The starting design was a 116-residue nanobody, modelled against a patch of strands and loops on the bacterial peptide methionine sulfoxide reductase MsrB. All structures and binding effects described here were computed, and none was measured.

Starting nanobody: QLQLVESGGGLVQAGGSLRLSCTASGSVGLAGWFRQGPGKEREFVAYIRYRDDVTYYADSVKGRFTISRDNAKNTLYLQMNSLKSEDTAVYYCAANDLNNGEKQVWGKGTRVTVSS

Target: MPRQDEAVAQDKSGDVEKVTIVEVASDGTTKGAVTVDKVVRTKEEWKERLTDEQYYVTREKGTERAFTGKYNKHYEDGVYKCIGCGTPLFASGTKYESGTGWPSFYEPVAEENIDEKMDLSYGMIRTEVLCKRCDAHLGHVFTDGPQPTGLRYCMNSASLDFEPEKKAPSEK

In silico complex, binder last:
Amino acid sequence: MPRQDEAVAQDKSGDVEKVTIVEVASDGTTKGAVTVDKVVRTKEEWKERLTDEQYYVTREKGTERAFTGKYNKHYEDGVYKCIGCGTPLFASGTKYESGTGWPSFYEPVAEENIDEKMDLSYGMIRTEVLCKRCDAHLGHVFTDGPQPTGLRYCMNSASLDFEPEKKAPSEK
Amino acid sequence: QLQLVESGGGLVQAGGSLRLSCTASGSVGLAGWFRQGPGKEREFVAYIRYRDDVTYYADSVKGRFTISRDNAKNTLYLQMNSLKSEDTAVYYCAANDLNNGEKQVWGKGTRVTVSS
């Protein structure tokens, strides 16, 4: 129900934590920035809402096996949203074939909707990409991407939920 | 092949300063410094993000070390101030190839010894 997606975050001081995200239409066009409560849930609440693989990826920073994710070869028009909280993350228009076996995008719908953190796991330096609103682990961003940004947002399908573009009804 | 060469290490008194350099043979994407002290595992020191030059530091060096880069020279710097004996280590730079973001290359290291 909508109430669970609006759960109030508490920090160490007990204050409600808020973040700014950009809302978008199903075609990826910007509706504007809003300030919303951060989505914080217990481990048990996430396990109840997510499949085992979605939980492993988003809450335990797992990586799905290459070439197995449902969005790897997915190119329909629409918006990819955070599986945990529904925050819009990537539009289909920025998706491209990288050959890596993971869905790849050259930019997010808005930089406000993601966070980037240093990731030193496996003795490497990578930039982790997280959902701004619920801190779901989404994947990593690299500098070997295409124009116009030169960036490759390498995302796990298990962190994403696709919303198809809603098109006006046609007479044909 | 991307290659990284560190320089600037040496012997320095506690409280002193050193500046390390890491020169790359080509353009790099993501870059940082690590160190390995005697009998310890290699640990993170500092890192700089390619896109916007946002910097990150290990808690043990925050406020004392400054990472920077000069893209025209393909060079990464680590300015180390207020050095302590626990900063004694071999310092390594690491960077991702700009055109192969999953390929990470390490330098051979430069030795820093901080005497009391």

Residues are numbered sequentially along each chain, not by an antibody scheme. The binder's aromatic residues F34, F44, Y47 and Y56 covered a hydrophobic surface formed by target M118, L120 and I125, while binder Q104 lay against target M124. Charged pairs added to this packing: binder R49 and R51 formed salt bridges with target E116, and binder E102 formed one with target R152. Each design was compared with the parent sequence, meaning the best one found up to that point.

The first design carried E102R, and its predicted affinity was far lower. In the parent sequence, the glutamate had packed on target F142 as well as pairing with target R152. With arginine there, no reliable binding pose was found. A likely reason is that the replacement turned an attractive pair into two neighbouring positive charges.

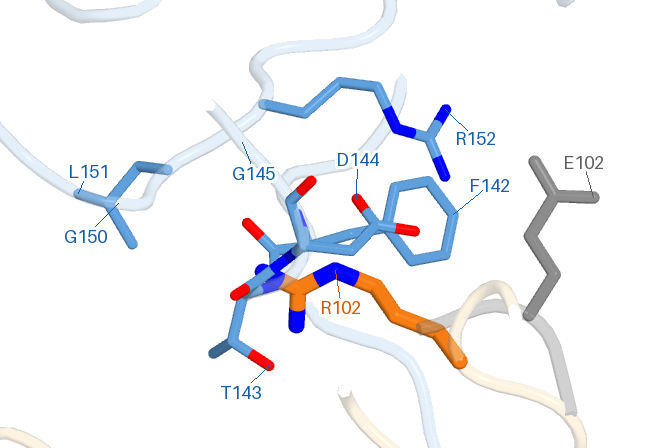
E102R laid onto the parent's pose near target F142, D144 and R152, with the old side chain in gray, the new one in orange and target residues in blue. Here and below, any dashes link polar atoms that lie close in one sampled model; the discussion ignores those that don't recur across predictions.

The replacement Y47R was predicted to destabilize the complex severely. The tyrosine had rested on target M118 and I125 and hydrogen-bonded to target T127, whereas the arginine design could not be placed with confidence. Arginine can donate hydrogen bonds, but its charged tip was probably a poor substitute for an aromatic ring on this nonpolar surface.

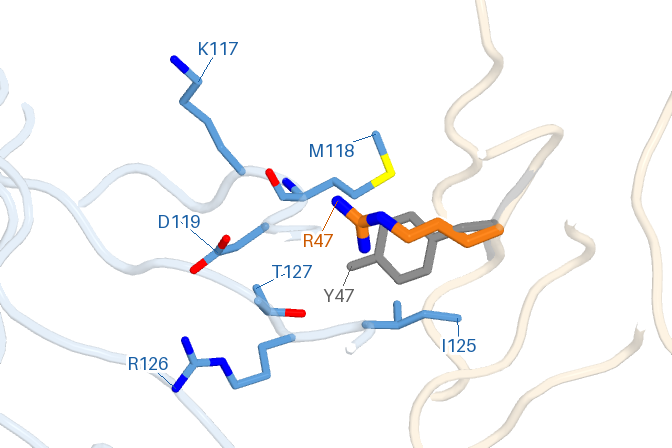
Y47R laid onto the parent's pose, with target M118, I125 and T127.

With N96K, the design ranked lower. The asparagine had only grazed target I125, and the model gave no dependable position for the lysine. So faint a contact explains little, although a longer, charged side chain may have been hard to accommodate beside an isoleucine.

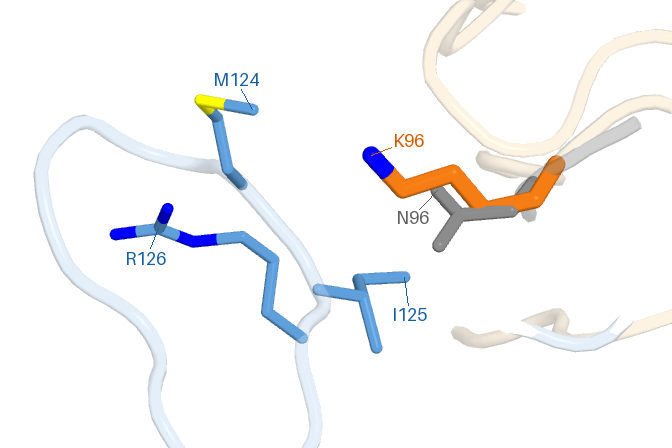
N96K beside target M124, I125 and R126.

G29L and E102Y, made together, were predicted to weaken binding greatly. Binder G29 had been at the edge of contact with target T143, and the new pose was uncertain. Tyrosine cannot reproduce the salt bridge from binder E102 to target R152, which could account for the loss, but the added bulk at position 29 may also have contributed.

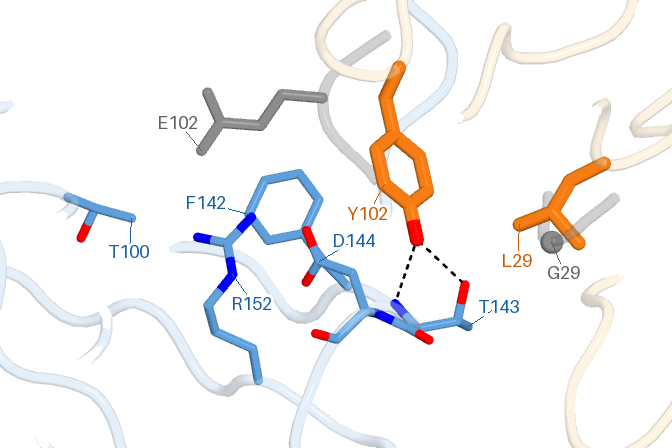
G29L and E102Y with target F142, T143, D144 and R152.

E102M on its own was predicted to be highly damaging. Methionine might in principle have preserved the packing on target F142 without repelling target R152, yet no convincing pose emerged. Since neutral and positive replacements both fared badly, the negative charge was probably what mattered at this position. The starting design remained the parent sequence.

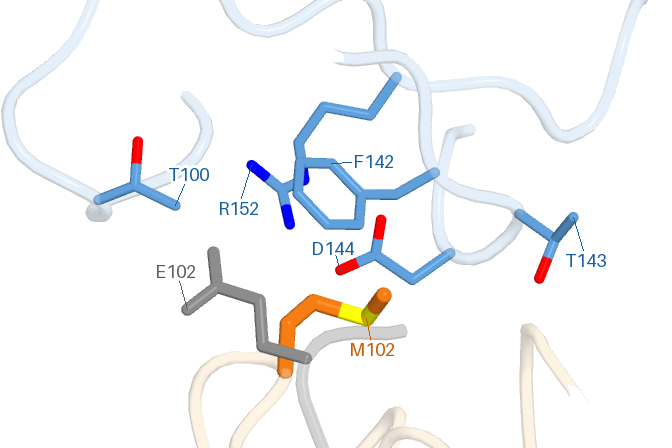
E102M near target F142, D144 and R152.

The pair L30E and G101A gave a higher predicted affinity. Binder L30 had made no consistent contact, while the glutamate came just within reach of target I125, T127 and T143. Alanine at 101 kept the glycine's backbone hydrogen bond to target D144 and added packing on target F142 and D144. Elsewhere, binder L98 gained packing on target T143, and binder R51 lost a hydrogen bond to target Y153. An alanine methyl group can fill a small gap and restrict a flexible loop, but neither replacement was tested alone, so the credit belongs to the pair. Both were carried forward.

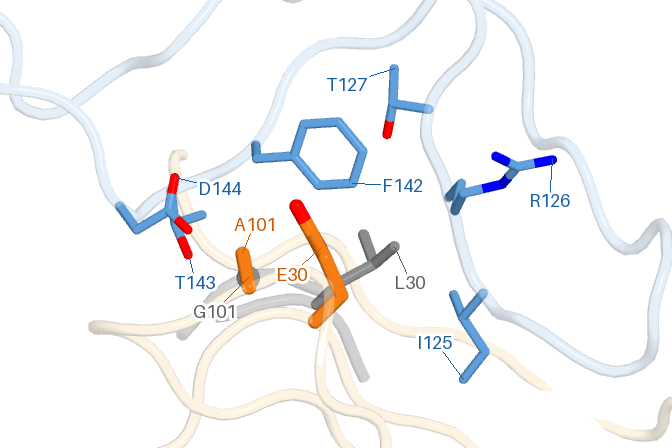
L30E and G101A with target I125, T127, F142, T143 and D144.

Y50M was predicted to be tolerated, leaving the ranking about the same. The tyrosine had packed on target T143, and the methionine found no lasting partner. Meanwhile, binder E30 gained a hydrogen bond to target T127 and binder Q104 gained packing on target I125. Either the tyrosine contact was worth little or these gains offset it. The parent sequence kept Y50.

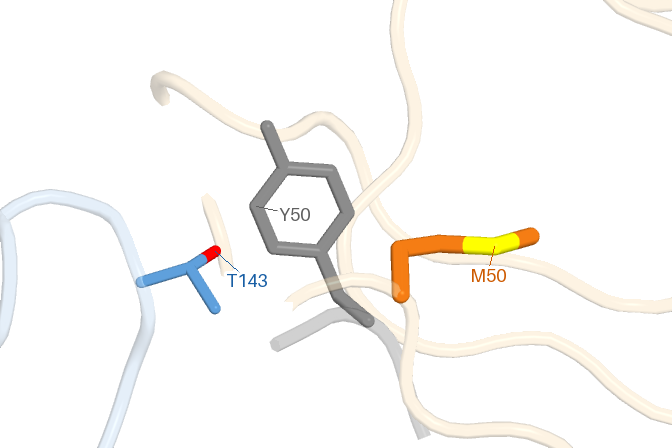
Y50M next to target T143.

Combining L98I with N99K left predicted affinity essentially unchanged. Isoleucine retained the backbone hydrogen bond to target T143 but lost the leucine's packing there. Lysine at 99, like the asparagine before it, merely brushed target D144, showing that opposite charges placed nearby need not form a salt bridge. Neither replacement was kept.

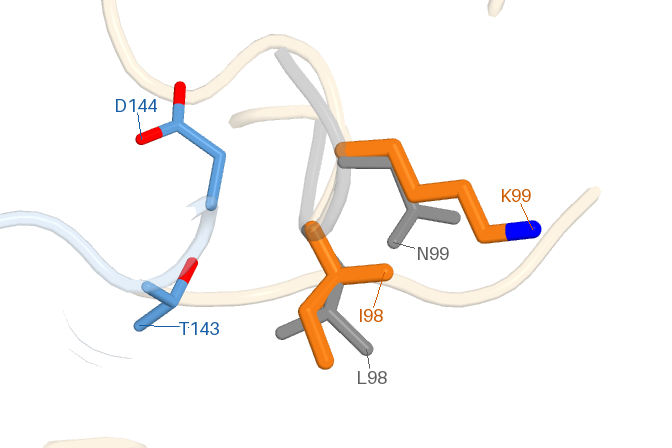
L98I and N99K beside target T143 and D144.

At the same positions, L98A with N99E was predicted to strengthen binding. Again the backbone hydrogen bond to target T143 survived without the packing, and residue 99 stayed at the fringe of target D144. The new contacts appeared elsewhere: binder E30 packed on target I125 and R126 and hydrogen-bonded to the backbone of target T127. In exchange, binder Y50 and A101 lost their packing on target T143 and D144, respectively, and binder Q104 lost a hydrogen bond to the backbone of target G123. The two replacements may have let the nanobody settle in a way that engaged E30 more fully. This design became the parent sequence.

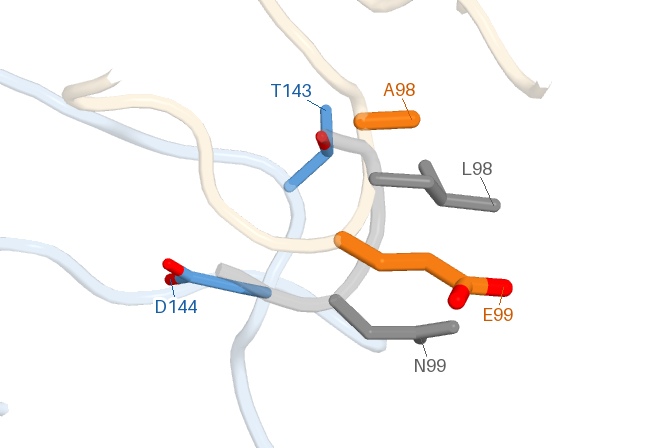
L98A and N99E beside target T143 and D144.

A design with E30R and R51F ranked far lower. It had no trustworthy pose, so only the old contacts offer clues. Binder E30 had packed on target I125 and R126 and hydrogen-bonded to both the backbone and side chain of target T127, while binder R51 had paired with target E116. Arginine cannot accept hydrogen bonds as glutamate does, and phenylalanine cannot form a salt bridge, so either replacement or both could have been responsible.

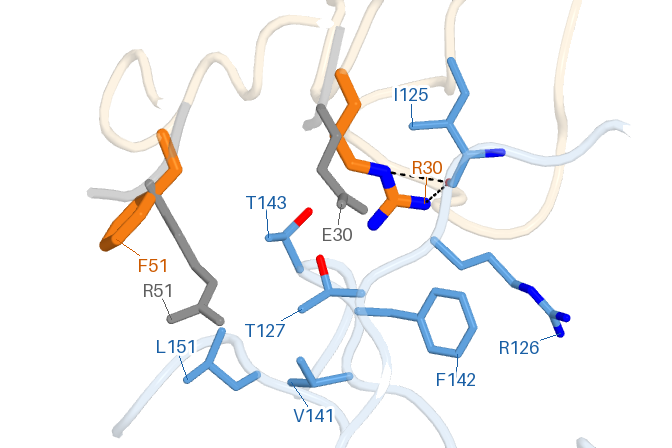
E30R and R51F with target I125, R126, T127, V141 and L151.

R49K together with A95R was predicted to weaken binding sharply. Lysine kept the salt bridge to target E116 and packed on it, while residue 95 traded a marginal contact with target I125 for one with target T143. Binder Y50 gained contacts with target E116 and V141, but binder E30 lost its packing on target I125, and binder A98 lost its backbone hydrogen bond to target T143. These shifts suggest an unfavorable rearrangement despite the preserved charge pair, though it cannot be assigned to one replacement.

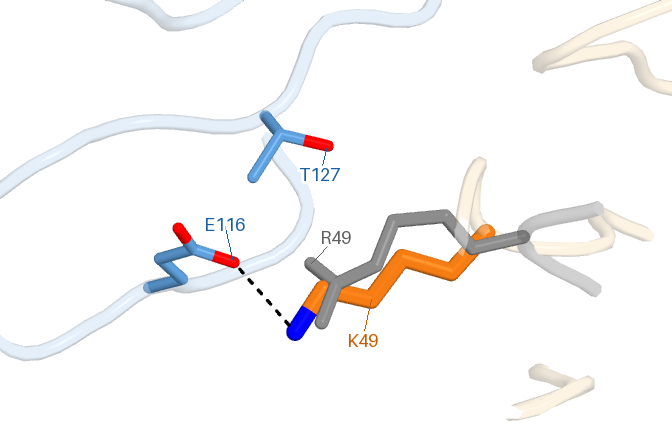
R49K with target E116 and T127.

Introducing A98R and N100F lowered predicted affinity. Locally little changed, as residue 98 still bonded through its backbone to target T143 and residue 100 still hardly reached target D144. However, binder E30 lost its packing on target I125 and R126 and its bond to the target T127 backbone, while the earlier contacts of binder Y50, A101 and Q104 returned. This reversed the exchange seen with L98A and N99E, suggesting that the E30 contacts were the more valuable set.

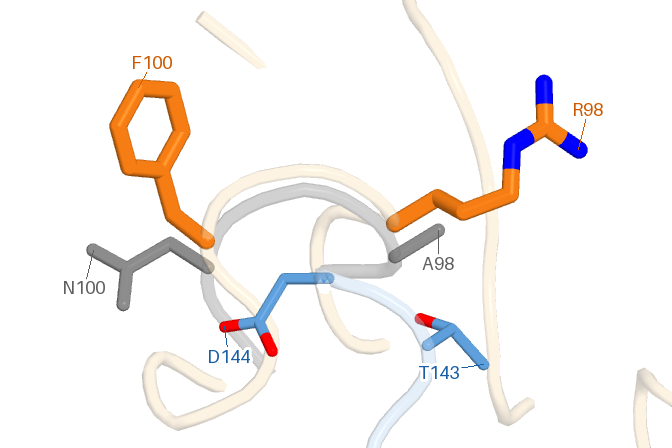
A98R and N100F near target T143 and D144.

The single replacement Y56V was predicted to be advantageous. Both tyrosine and valine packed on target M118, so a compact hydrophobic side chain appeared sufficient there. The only other change was that binder E102 stopped packing on target F142, and the contacts therefore do not explain the gain. V56 joined the parent sequence.

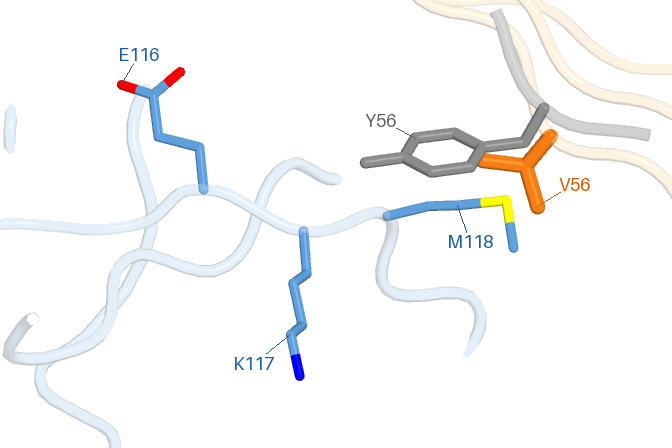
Y56V with target E116, K117 and M118.

R49Y was predicted to destabilize the complex greatly. The tyrosine hydrogen-bonded to target E116 and packed on target E116 and T127, but the arginine's salt bridge was gone. Binder Y50 picked up contacts with target E116, T127 and V141, and binder A98 lost its backbone hydrogen bond to target T143. A similar shift had accompanied R49K with A95R, so arginine may have supplied a suitable geometry as well as a charge. The added contacts did not make up for what was lost.

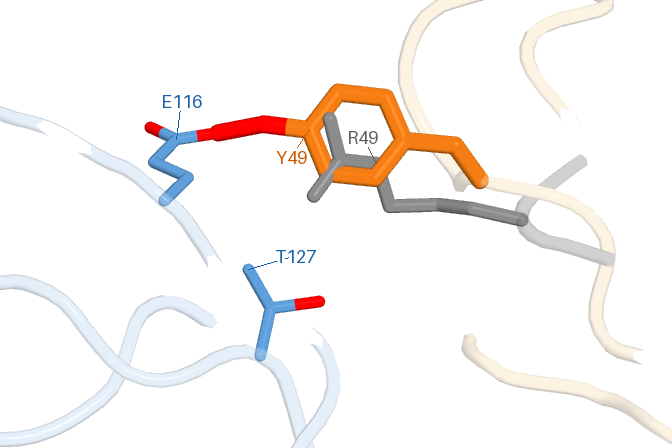
R49Y with target E116 and T127.

The design carrying E30Q ranked lower than the parent sequence. Glutamine kept the packing on target I125 and R126 and the hydrogen bond to the target T127 side chain, but it bonded to the target backbone at I125 instead of T127. Binder E102 and Q104 regained contacts with target F142 and G123, respectively. Because the two side chains are nearly the same size, the result points to the carboxylate, perhaps as an acceptor for the backbone of target T127 or as a negative charge near target R126.

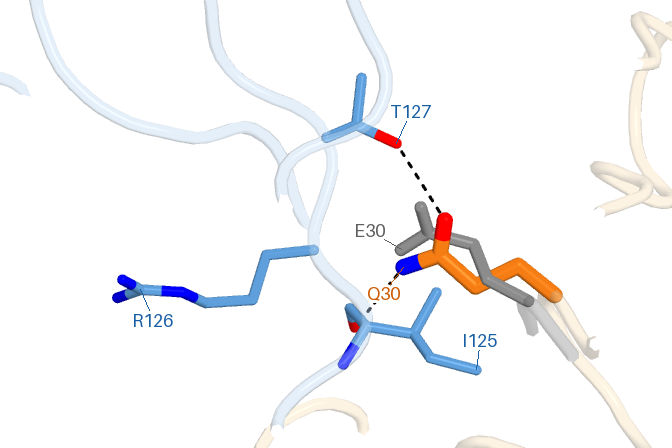
E30Q against target I125, R126 and T127.

Together, A31M and A94K were predicted to be very damaging. Both alanines had made only glancing contact with target I125. The methionine did no more, whereas the lysine packed on that residue and hydrogen-bonded to the backbone of target G123. Binder Y50 and R51 also regained contacts with target T143 and Y153, respectively. Against this, binder E30 lost its packing on target R126 and its hydrogen bonds to target T127. One or both larger side chains may have displaced the glutamate.

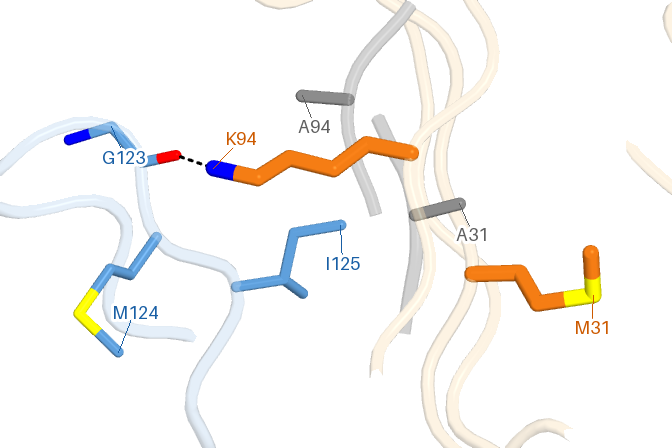
A31M and A94K near target G123, M124 and I125.

The best design overall was the one produced by Y56V, which carried L30E, Y56V, L98A, N99E and G101A. It ranked far higher than the starting design, and its interface was predicted with confidence.

Final nanobody: QLQLVESGGGLVQAGGSLRLSCTASGSVGEAGWFRQGPGKEREFVAYIRYRDDVTVYADSVKGRFTISRDNAKNTLYLQMNSLKSEDTAVYYCAANDAENAEKQVWGKGTRVTVSS

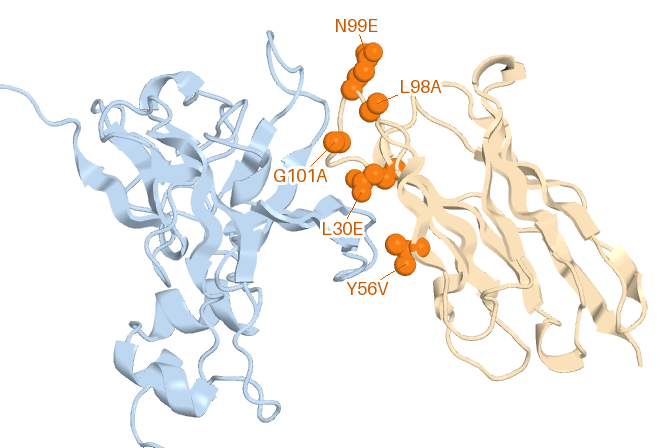
The final complex, with the target in pale blue, the binder in pale orange and the side chains that differ from the start as orange spheres.

For this target, the predictions favored hydrophobic packing supported by well-matched charges. Binder F34, F44, Y47 and V56 covered target M118, L120 and I125, with tyrosine preferred over arginine at 47 and valine over tyrosine at 56. The favored charge pairs were arginines at binder positions 49 and 51 facing target E116, and glutamate at 102 facing target R152. Glutamate was also preferred at binder position 30, where it lay along target I125 and R126 and hydrogen-bonded to target T127. Binder N96 and Q104 bonded to the backbone of target I125, while alanines at 98 and 101 were enough to support backbone hydrogen bonds to target T143 and D144, with A101 also packing on target F142.

The predictions argued against removing the salt bridges, placing positive charges at binder positions 47 or 96, and neutralizing E30. Designs that enlarged the binder's alanines at 31, 94 or 95 also ranked far lower, although those replacements were only tested in pairs. New contacts were not favored when they came at the cost of E30's hydrogen bonds to target T127 or A98's backbone bond to target T143.